Scientist: A glutamate, flanked on its helix by an isoleucine and a second glutamate, marks the site on our target, a DUF982 domain-containing protein from Mesorhizobium.

The target sequence is: MAFAFSHLQSWRAIKMAAFIPITVYLNHKPTVVASIADAGTALQQPWPLMEKPSRLEAIRMIEECLAGHCSLQAAFAAFKAAASEQGLLK

The starting antibody Fv is: VH: QVQLKESGPGLVAPSQSLSITCTVSGFGLIYNAVSWIRQPPGKGLEWLGVIFSSGRTHYNSAFLSRLSISKDNSKSQVFLKMNSLQTDDTAIYYCVRVRLLPLDVWGAGTTVTVSS VL: DVLMTQTPLSLPVSLGDQASISCRSSQSLVSNDGNTGLEWYLQKPGQSPQLLIYKVSERASGVPDRFSGSGSGTDFTLKINRVEAEDLGLYYCFQTVQSPRTFGGGTKLEIK

Computed backbone of the complex, before any changes:
Amino acid sequence: MAFAFSHLQSWRAIKMAAFIPITVYLNHKPTVVASIADAGTALQQPWPLMEKPSRLEAIRMIEECLAGHCSLQAAFAAFKAAASEQGLLK
Amino acid sequence: QVQLKESGPGLVAPSQSLSITCTVSGFGLIYNAVSWIRQPPGKGLEWLGVIFSSGRTHYNSAFLSRLSISKDNSKSQVFLKMNSLQTDDTAIYYCVRVRLLPLDVWGAGTTVTVSS
Amino acid sequence: DVLMTQTPLSLPVSLGDQASISCRSSQSLVSNDGNTGLEWYLQKPGQSPQLLIYKVSERASGVPDRFSGSGSGTDFTLKINRVEAEDLGLYYCFQTVQSPRTFGGGTKLEIK
């Protein structure tokens, strides 16, 4: 249900909106994530818990979003949730 | 080390089906997509399709009616099946790891010749 | 389908020359997240293709800095600053924004 609002007409508006960048800390380095492609690249790095379901879901959602089948907002939210859960934000 | 290895039949008669197995190592199929690319002799590269980490597939529309991609995560294998082969399906067939968008690690390829 | 047009088809060079390869797409390669899905691949004689550049200008791991990519929208260029013997082969551009993903027709970099 979280996708019902965001996948409809707002996709066209979102194409023009800038992403709000977040910083994730991977390998003791701050990495700015400003796009879904950046989020996907970050997910391909070593994470503290590689098989955590939230991380696997973020991978799946970003793949679908890069293939044009999902909301950018939903994919980014899944990434942020996975990163937050593993202490990678801040 | 990330590796992909294609294993195919070599020679196939026209109108028959092609089956190729891609065995991967050094990464898990639940983490990365795998794409299939072919290269006819003396010609360029042609994207056939992809199977995502989720198991969802996308196919090049030119092959949609006769192409199927599947996988077995536990065996680290990706499968290509193509029906109704003709001589112009002769090519080297590659399986390739998709790291998000880029095709970052390629198999060595397997040559398939379609001939009577 | 997005048509990817490469020029030239063949590029004869001497070792140490600069080389420049053009790729033009029939549609914008800017995705809906603002990224540009343009990549470059090299296929050396007798080998599988290998990734050189992704996101227009990002070098893949292990790719020497004499390779650089540039461009935007529909018009892209790969440059090789000082061509070495190991750089010879077929160069392909590739778009990842529209399904089906499509390659350019290739540019053969070869010795004069």

Colleague: That residue is Glu63, numbering sequentially along each chain. I'll call antibody residues heavy or light; the rest belong to the target. Every structure and binding effect here comes from computational prediction, not measurement.

Scientist: The first trial makes heavy Leu100Trp and Leu101Arg in CDR-H3. Both leucines rest on Leu66, and heavy Leu100 also meets Gly40. What happens?

Colleague: Predicted binding is far weaker, with no reliable pose. Bulk and charge may suit this nonpolar patch poorly.

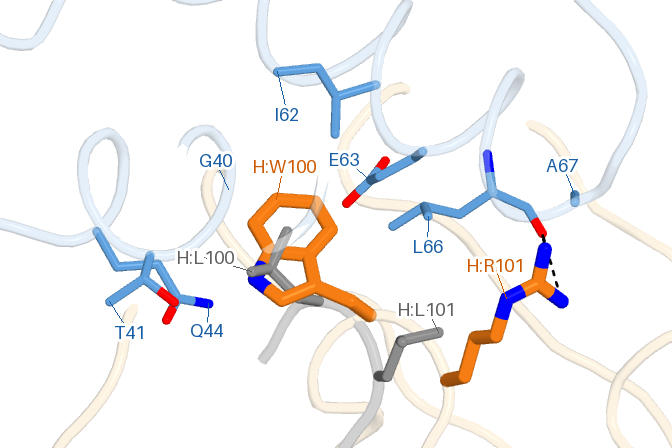
Heavy Leu100Trp and Leu101Arg near Gly40 and Leu66, with old side chains gray, new ones orange and target residues blue. The close-ups each come from a single predicted structure, whose polar contacts are dashed; the text follows the consensus of the predictions, so the two can differ.

Scientist: And heavy Leu100Ile with Leu101Ser, at those same contacts?

Colleague: The pair is predicted to be harmful, and the placement is uncertain. Isoleucine branches differently and serine offers little nonpolar surface, so either could loosen the fit.

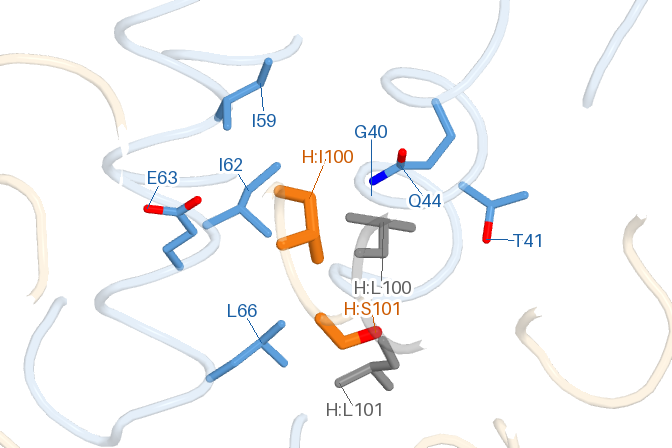
Heavy Leu100Ile and Leu101Ser near Gly40, Ile62 and Leu66.

Scientist: What about heavy Leu100Ala with Phe52Lys, replacing a CDR-H2 ring that lies against Glu63 and Ala67?

Colleague: They are predicted to diminish binding sharply, leaving no dependable contacts to read. Losing two hydrophobic side chains probably outweighs any attraction between lysine and glutamate.

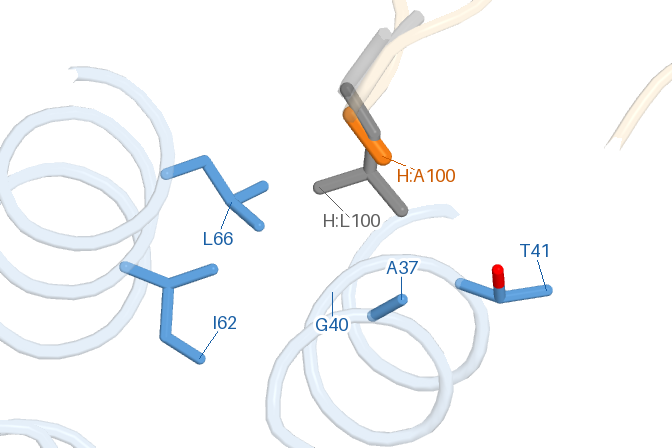
Heavy Leu100Ala near Gly40 and Leu66, overlaid on the earlier pose.

Scientist: Heavy Asn32, in CDR-H1, hydrogen-bonds to Gln44, while heavy Ser53 bonds to Glu63 through both backbone and side chain. How do Asn32Leu and Ser53Gly fare?

Colleague: Predicted binding is weaker, and the pose is unresolved. Neither replacement has a side chain that can hydrogen-bond, which may be the cost.

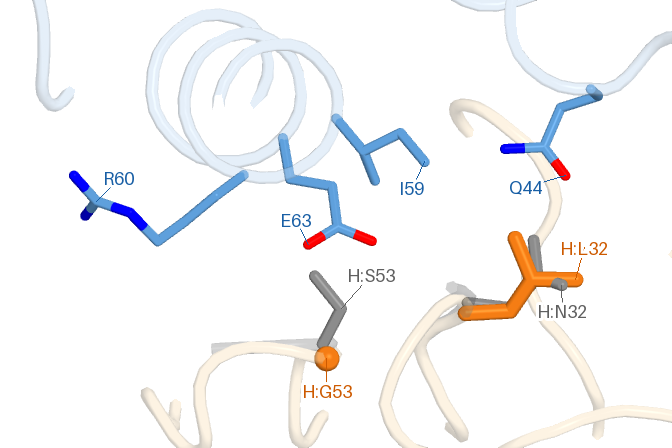
Heavy Asn32Leu and Ser53Gly near Gln44 and Glu63, overlaid on the earlier pose.

Scientist: Suppose heavy Ser53Lys, at that Glu63 contact, comes with light Asn32Asp, where the asparagine grazes Ile14, Lys15 and Leu72?

Colleague: That is predicted to be strongly deleterious, with no trustworthy arrangement. The charges look complementary, but lysine may be too long to replace a close hydroxyl contact. The aspartate could also contribute.

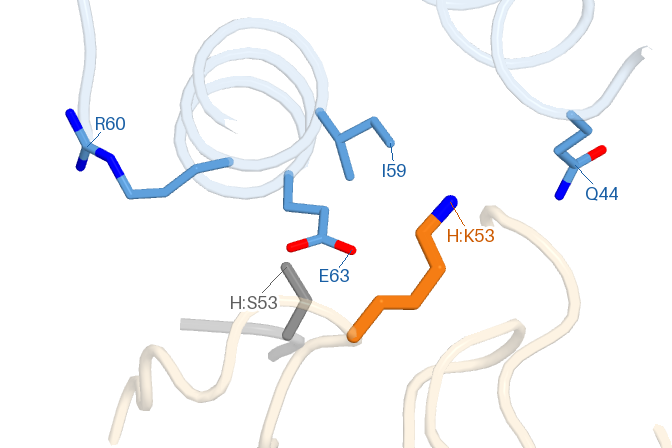
Heavy Ser53Lys near Ile59, Arg60 and Glu63.

Scientist: Heavy Ser54 sits against Arg60, and light Asn35 against Ala37. What of heavy Ser54Gln with light Asn35Lys?

Colleague: They are predicted to be neutral, so neither is kept. The glutamine retains Arg60 and adds Ile59 and a backbone hydrogen bond to Glu63, while the lysine leaves Ala37 and only brushes Ser35. Gains and losses may cancel.

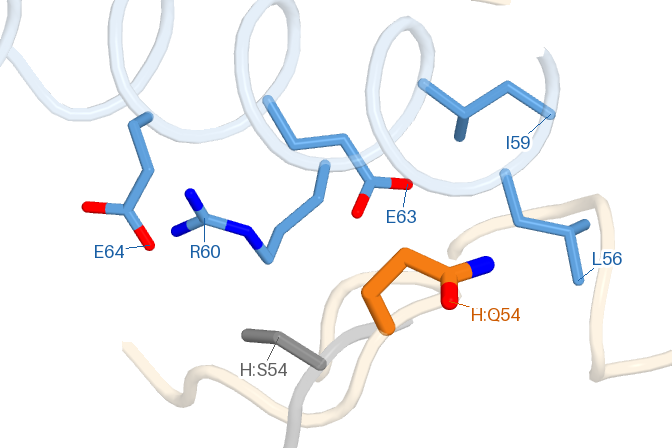
Heavy Ser54Gln near Ile59, Arg60 and Glu63.

Scientist: Back at the partners of Gln44 and Glu63, how about heavy Asn32Val and Ser53Gln?

Colleague: Predicted binding is much weaker, and no pose is convincing. Valine lacks the amide that bonds to Gln44, and glutamine may overshoot the spot serine's hydroxyl occupies.

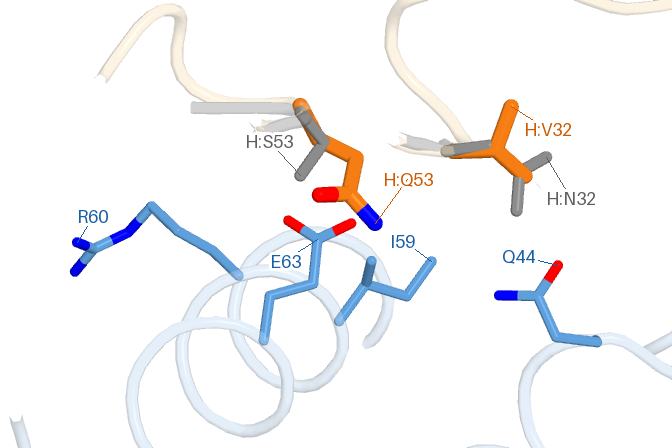
Heavy Asn32Val and Ser53Gln near Gln44 and Glu63, overlaid on the earlier pose.

Scientist: And heavy Asn32Arg with Phe52Ala, changing the Gln44 partner and the ring on Glu63 and Ala67?

Colleague: These are predicted to be very harmful. Without a credible pose I can only infer that arginine crowds its site or alanine leaves a gap.

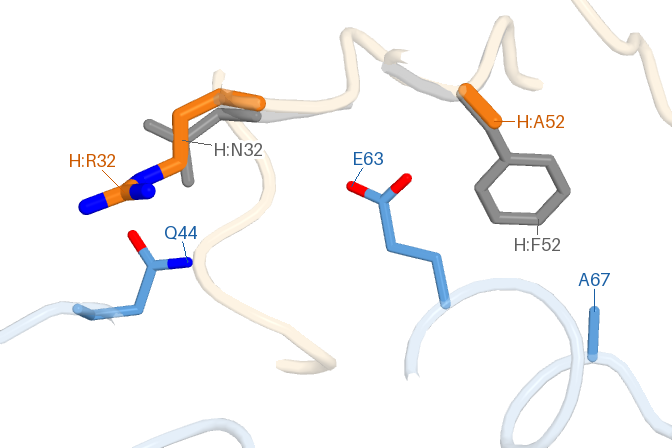
Heavy Asn32Arg and Phe52Ala near Gln44, Glu63 and Ala67, overlaid on the earlier pose.

Scientist: Heavy Tyr31 hydrogen-bonds to Glu51 and leans on Leu56. What if heavy Tyr31Phe accompanies light Asn32Tyr, at the position skimming Ile14, Lys15 and Leu72?

Colleague: Predicted binding is about the same, so the start remains the running best. Phenylalanine gives up the hydrogen bond but contacts Met50, Glu51 and Leu56. The new tyrosine meets Trp11, Lys15 and Leu72 and bonds to Cys65's backbone. Extra contacts need not bring a gain.

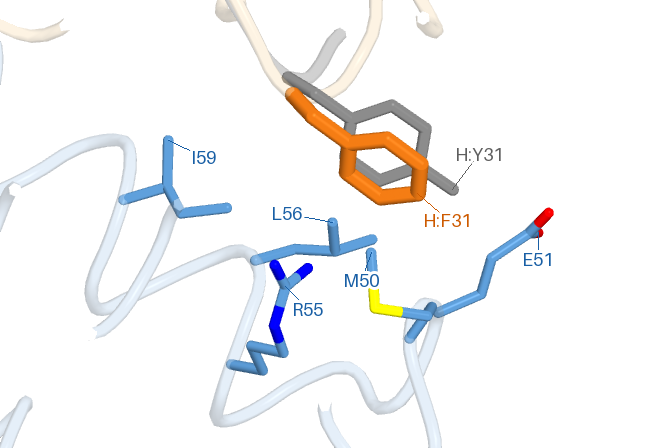
Heavy Tyr31Phe near Met50, Glu51 and Leu56.

Scientist: Now take heavy Tyr31Phe, beside Glu51 and Leu56, with heavy Ser53Thr at the Glu63 hydrogen bonds. What then?

Colleague: This is predicted to boost binding and becomes the running best. Phenylalanine sits as in the previous trial. Threonine keeps both bonds and adds packing against Ile59 and Glu63. Its extra methyl plausibly fills space while preserving the hydroxyl, though neither mutation appears alone.

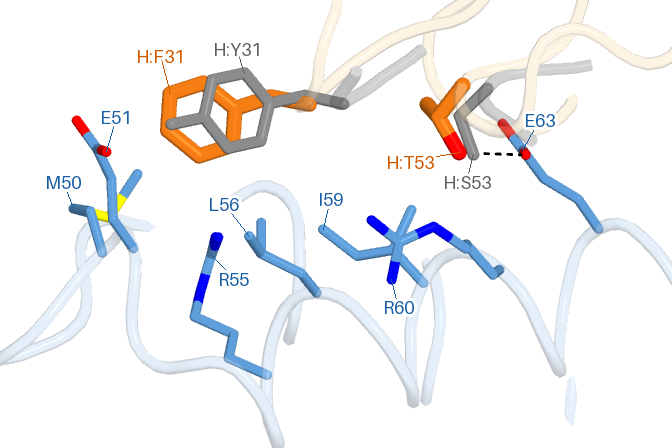
Heavy Tyr31Phe and Ser53Thr near Met50, Leu56, Ile59 and Glu63.

Scientist: In that design, heavy Ala33 just reaches Glu63, and heavy His58 rests on Ala67. What do Ala33Ser and His58Tyr do?

Colleague: They are predicted to be beneficial, and both carry forward. Serine's contact stays marginal, while tyrosine hydrogen-bonds to Glu64 and lies against it and His69. The longer reach of its hydroxyl may explain the gain, but serine could share the credit.

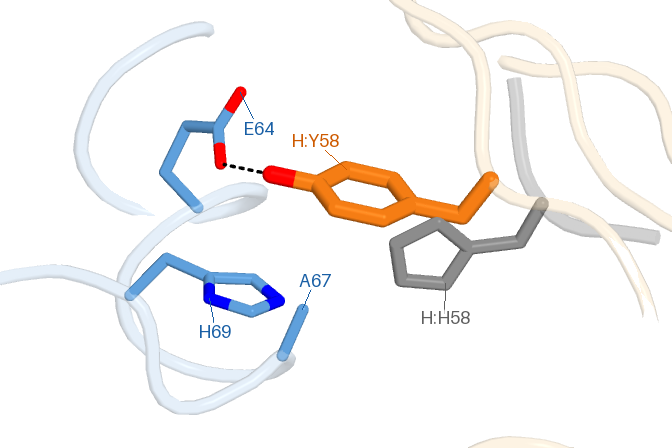
Heavy His58Tyr near Glu64, Ala67 and His69.

Scientist: Heavy Arg56 forms a salt bridge with Glu64, and light Ser31 has no consistent target contact. How about heavy Arg56Tyr with light Ser31Leu?

Colleague: Predicted binding is far weaker, without a settled pose. Losing the positive charge opposite Glu64 is a likely cause, though the leucine might also disturb its loop.

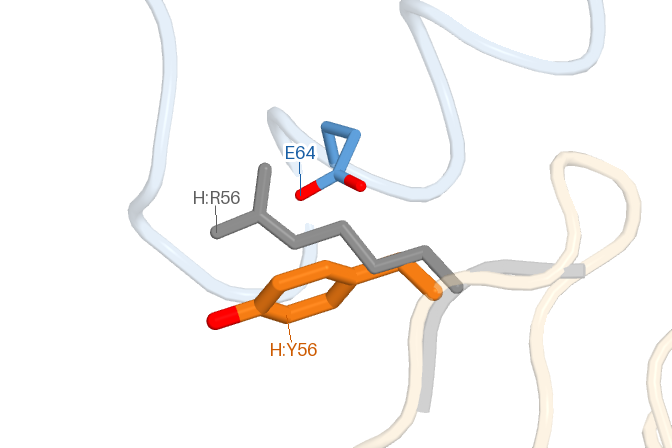
Heavy Arg56Tyr near Glu64, overlaid on the earlier pose.

Scientist: What about heavy Ser33Asp, at the fringe of Glu63, with heavy Leu100Asn, over Gly40 and Leu66?

Colleague: The combination is predicted to be highly deleterious, and its contacts can't be trusted. Aspartate may repel Glu63, and asparagine puts a polar group on a nonpolar patch.

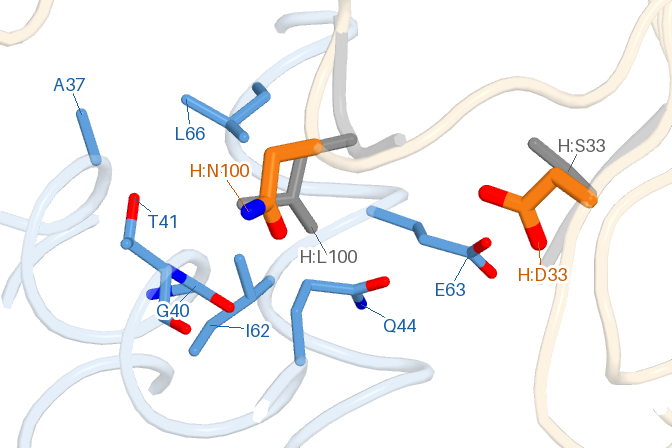
Heavy Ser33Asp and Leu100Asn near Gly40, Glu63 and Leu66, overlaid on the earlier pose.

Scientist: Heavy Phe52 now covers Glu63, Glu64 and Ala67, while light Ser99, in CDR-L3, makes no lasting contact. What follows from heavy Phe52Leu and light Ser99Ile?

Colleague: Predicted binding is stronger, giving a new running best. Leucine stays on both glutamates, and isoleucine takes over Ala67. Heavy Ser33's backbone now bonds to Glu63, and light Arg101 to Leu66's backbone. Two aliphatic side chains may fit this surface better than one ring.

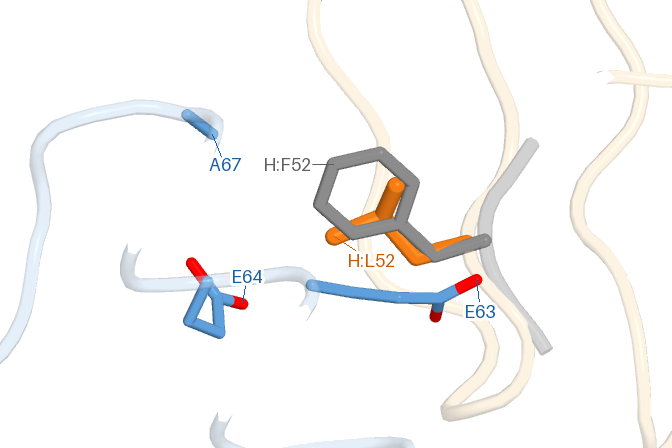
Heavy Phe52Leu near Glu63, Glu64 and Ala67.

Scientist: And light Val30Leu with light Asn32Ile? The valine has no stable contact, and the asparagine grazes Lys15.

Colleague: They are predicted to be harmless but no help, so neither stays. Leucine still finds no steady partner, and isoleucine meets Leu72, perhaps too peripheral to matter.

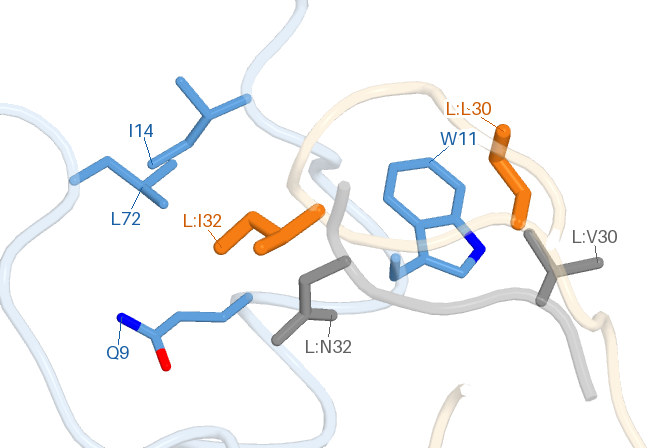
Light Val30Leu and Asn32Ile near Trp11, Ile14 and Leu72.

Scientist: Which design is best overall?

Colleague: The one with heavy Tyr31Phe, Ala33Ser, Phe52Leu, Ser53Thr and His58Tyr, plus light Ser99Ile. Its predicted binding is far stronger than the start's, with a confidently modelled interface.

Its sequence is: VH: QVQLKESGPGLVAPSQSLSITCTVSGFGLIFNSVSWIRQPPGKGLEWLGVILTSGRTYYNSAFLSRLSISKDNSKSQVFLKMNSLQTDDTAIYYCVRVRLLPLDVWGAGTTVTVSS VL: DVLMTQTPLSLPVSLGDQASISCRSSQSLVSNDGNTGLEWYLQKPGQSPQLLIYKVSERASGVPDRFSGSGSGTDFTLKINRVEAEDLGLYYCFQTVQIPRTFGGGTKLEIK

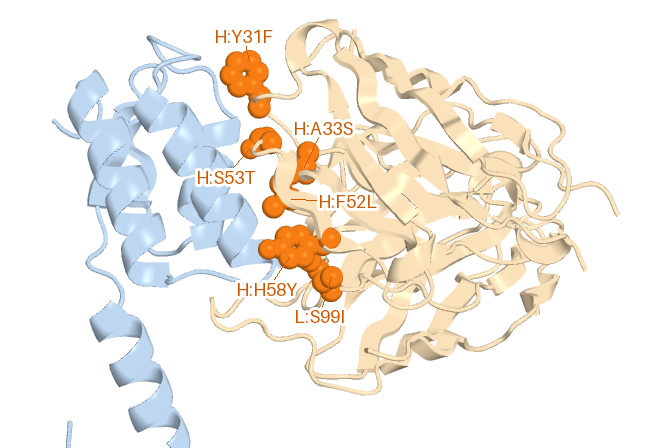
The final complex, with the target pale blue, the antibody pale orange and changed side chains as orange spheres.

Scientist: So what does this target want?

Colleague: The predictions favor small hydroxyl residues at heavy 33 and 53 around Glu63, heavy Arg56 and Tyr58 facing Glu64, and heavy Asn32 bonding to Gln44. They favor nonpolar cover nearby: heavy Phe31 on Met50 and Leu56, leucine at heavy 52, heavy Leu100 and Leu101 on Leu66, and light Ile99 on Ala67. Light Asp33 holds the backbone of Ile36 and Ala37.

With the caution that mutations come in pairs, the predictions disfavor replacing the CDR-H3 leucines, heavy Asn32 or heavy Arg56. They also argue against long side chains at heavy 53, lysine or alanine at heavy 52, and negative charge beside Glu63.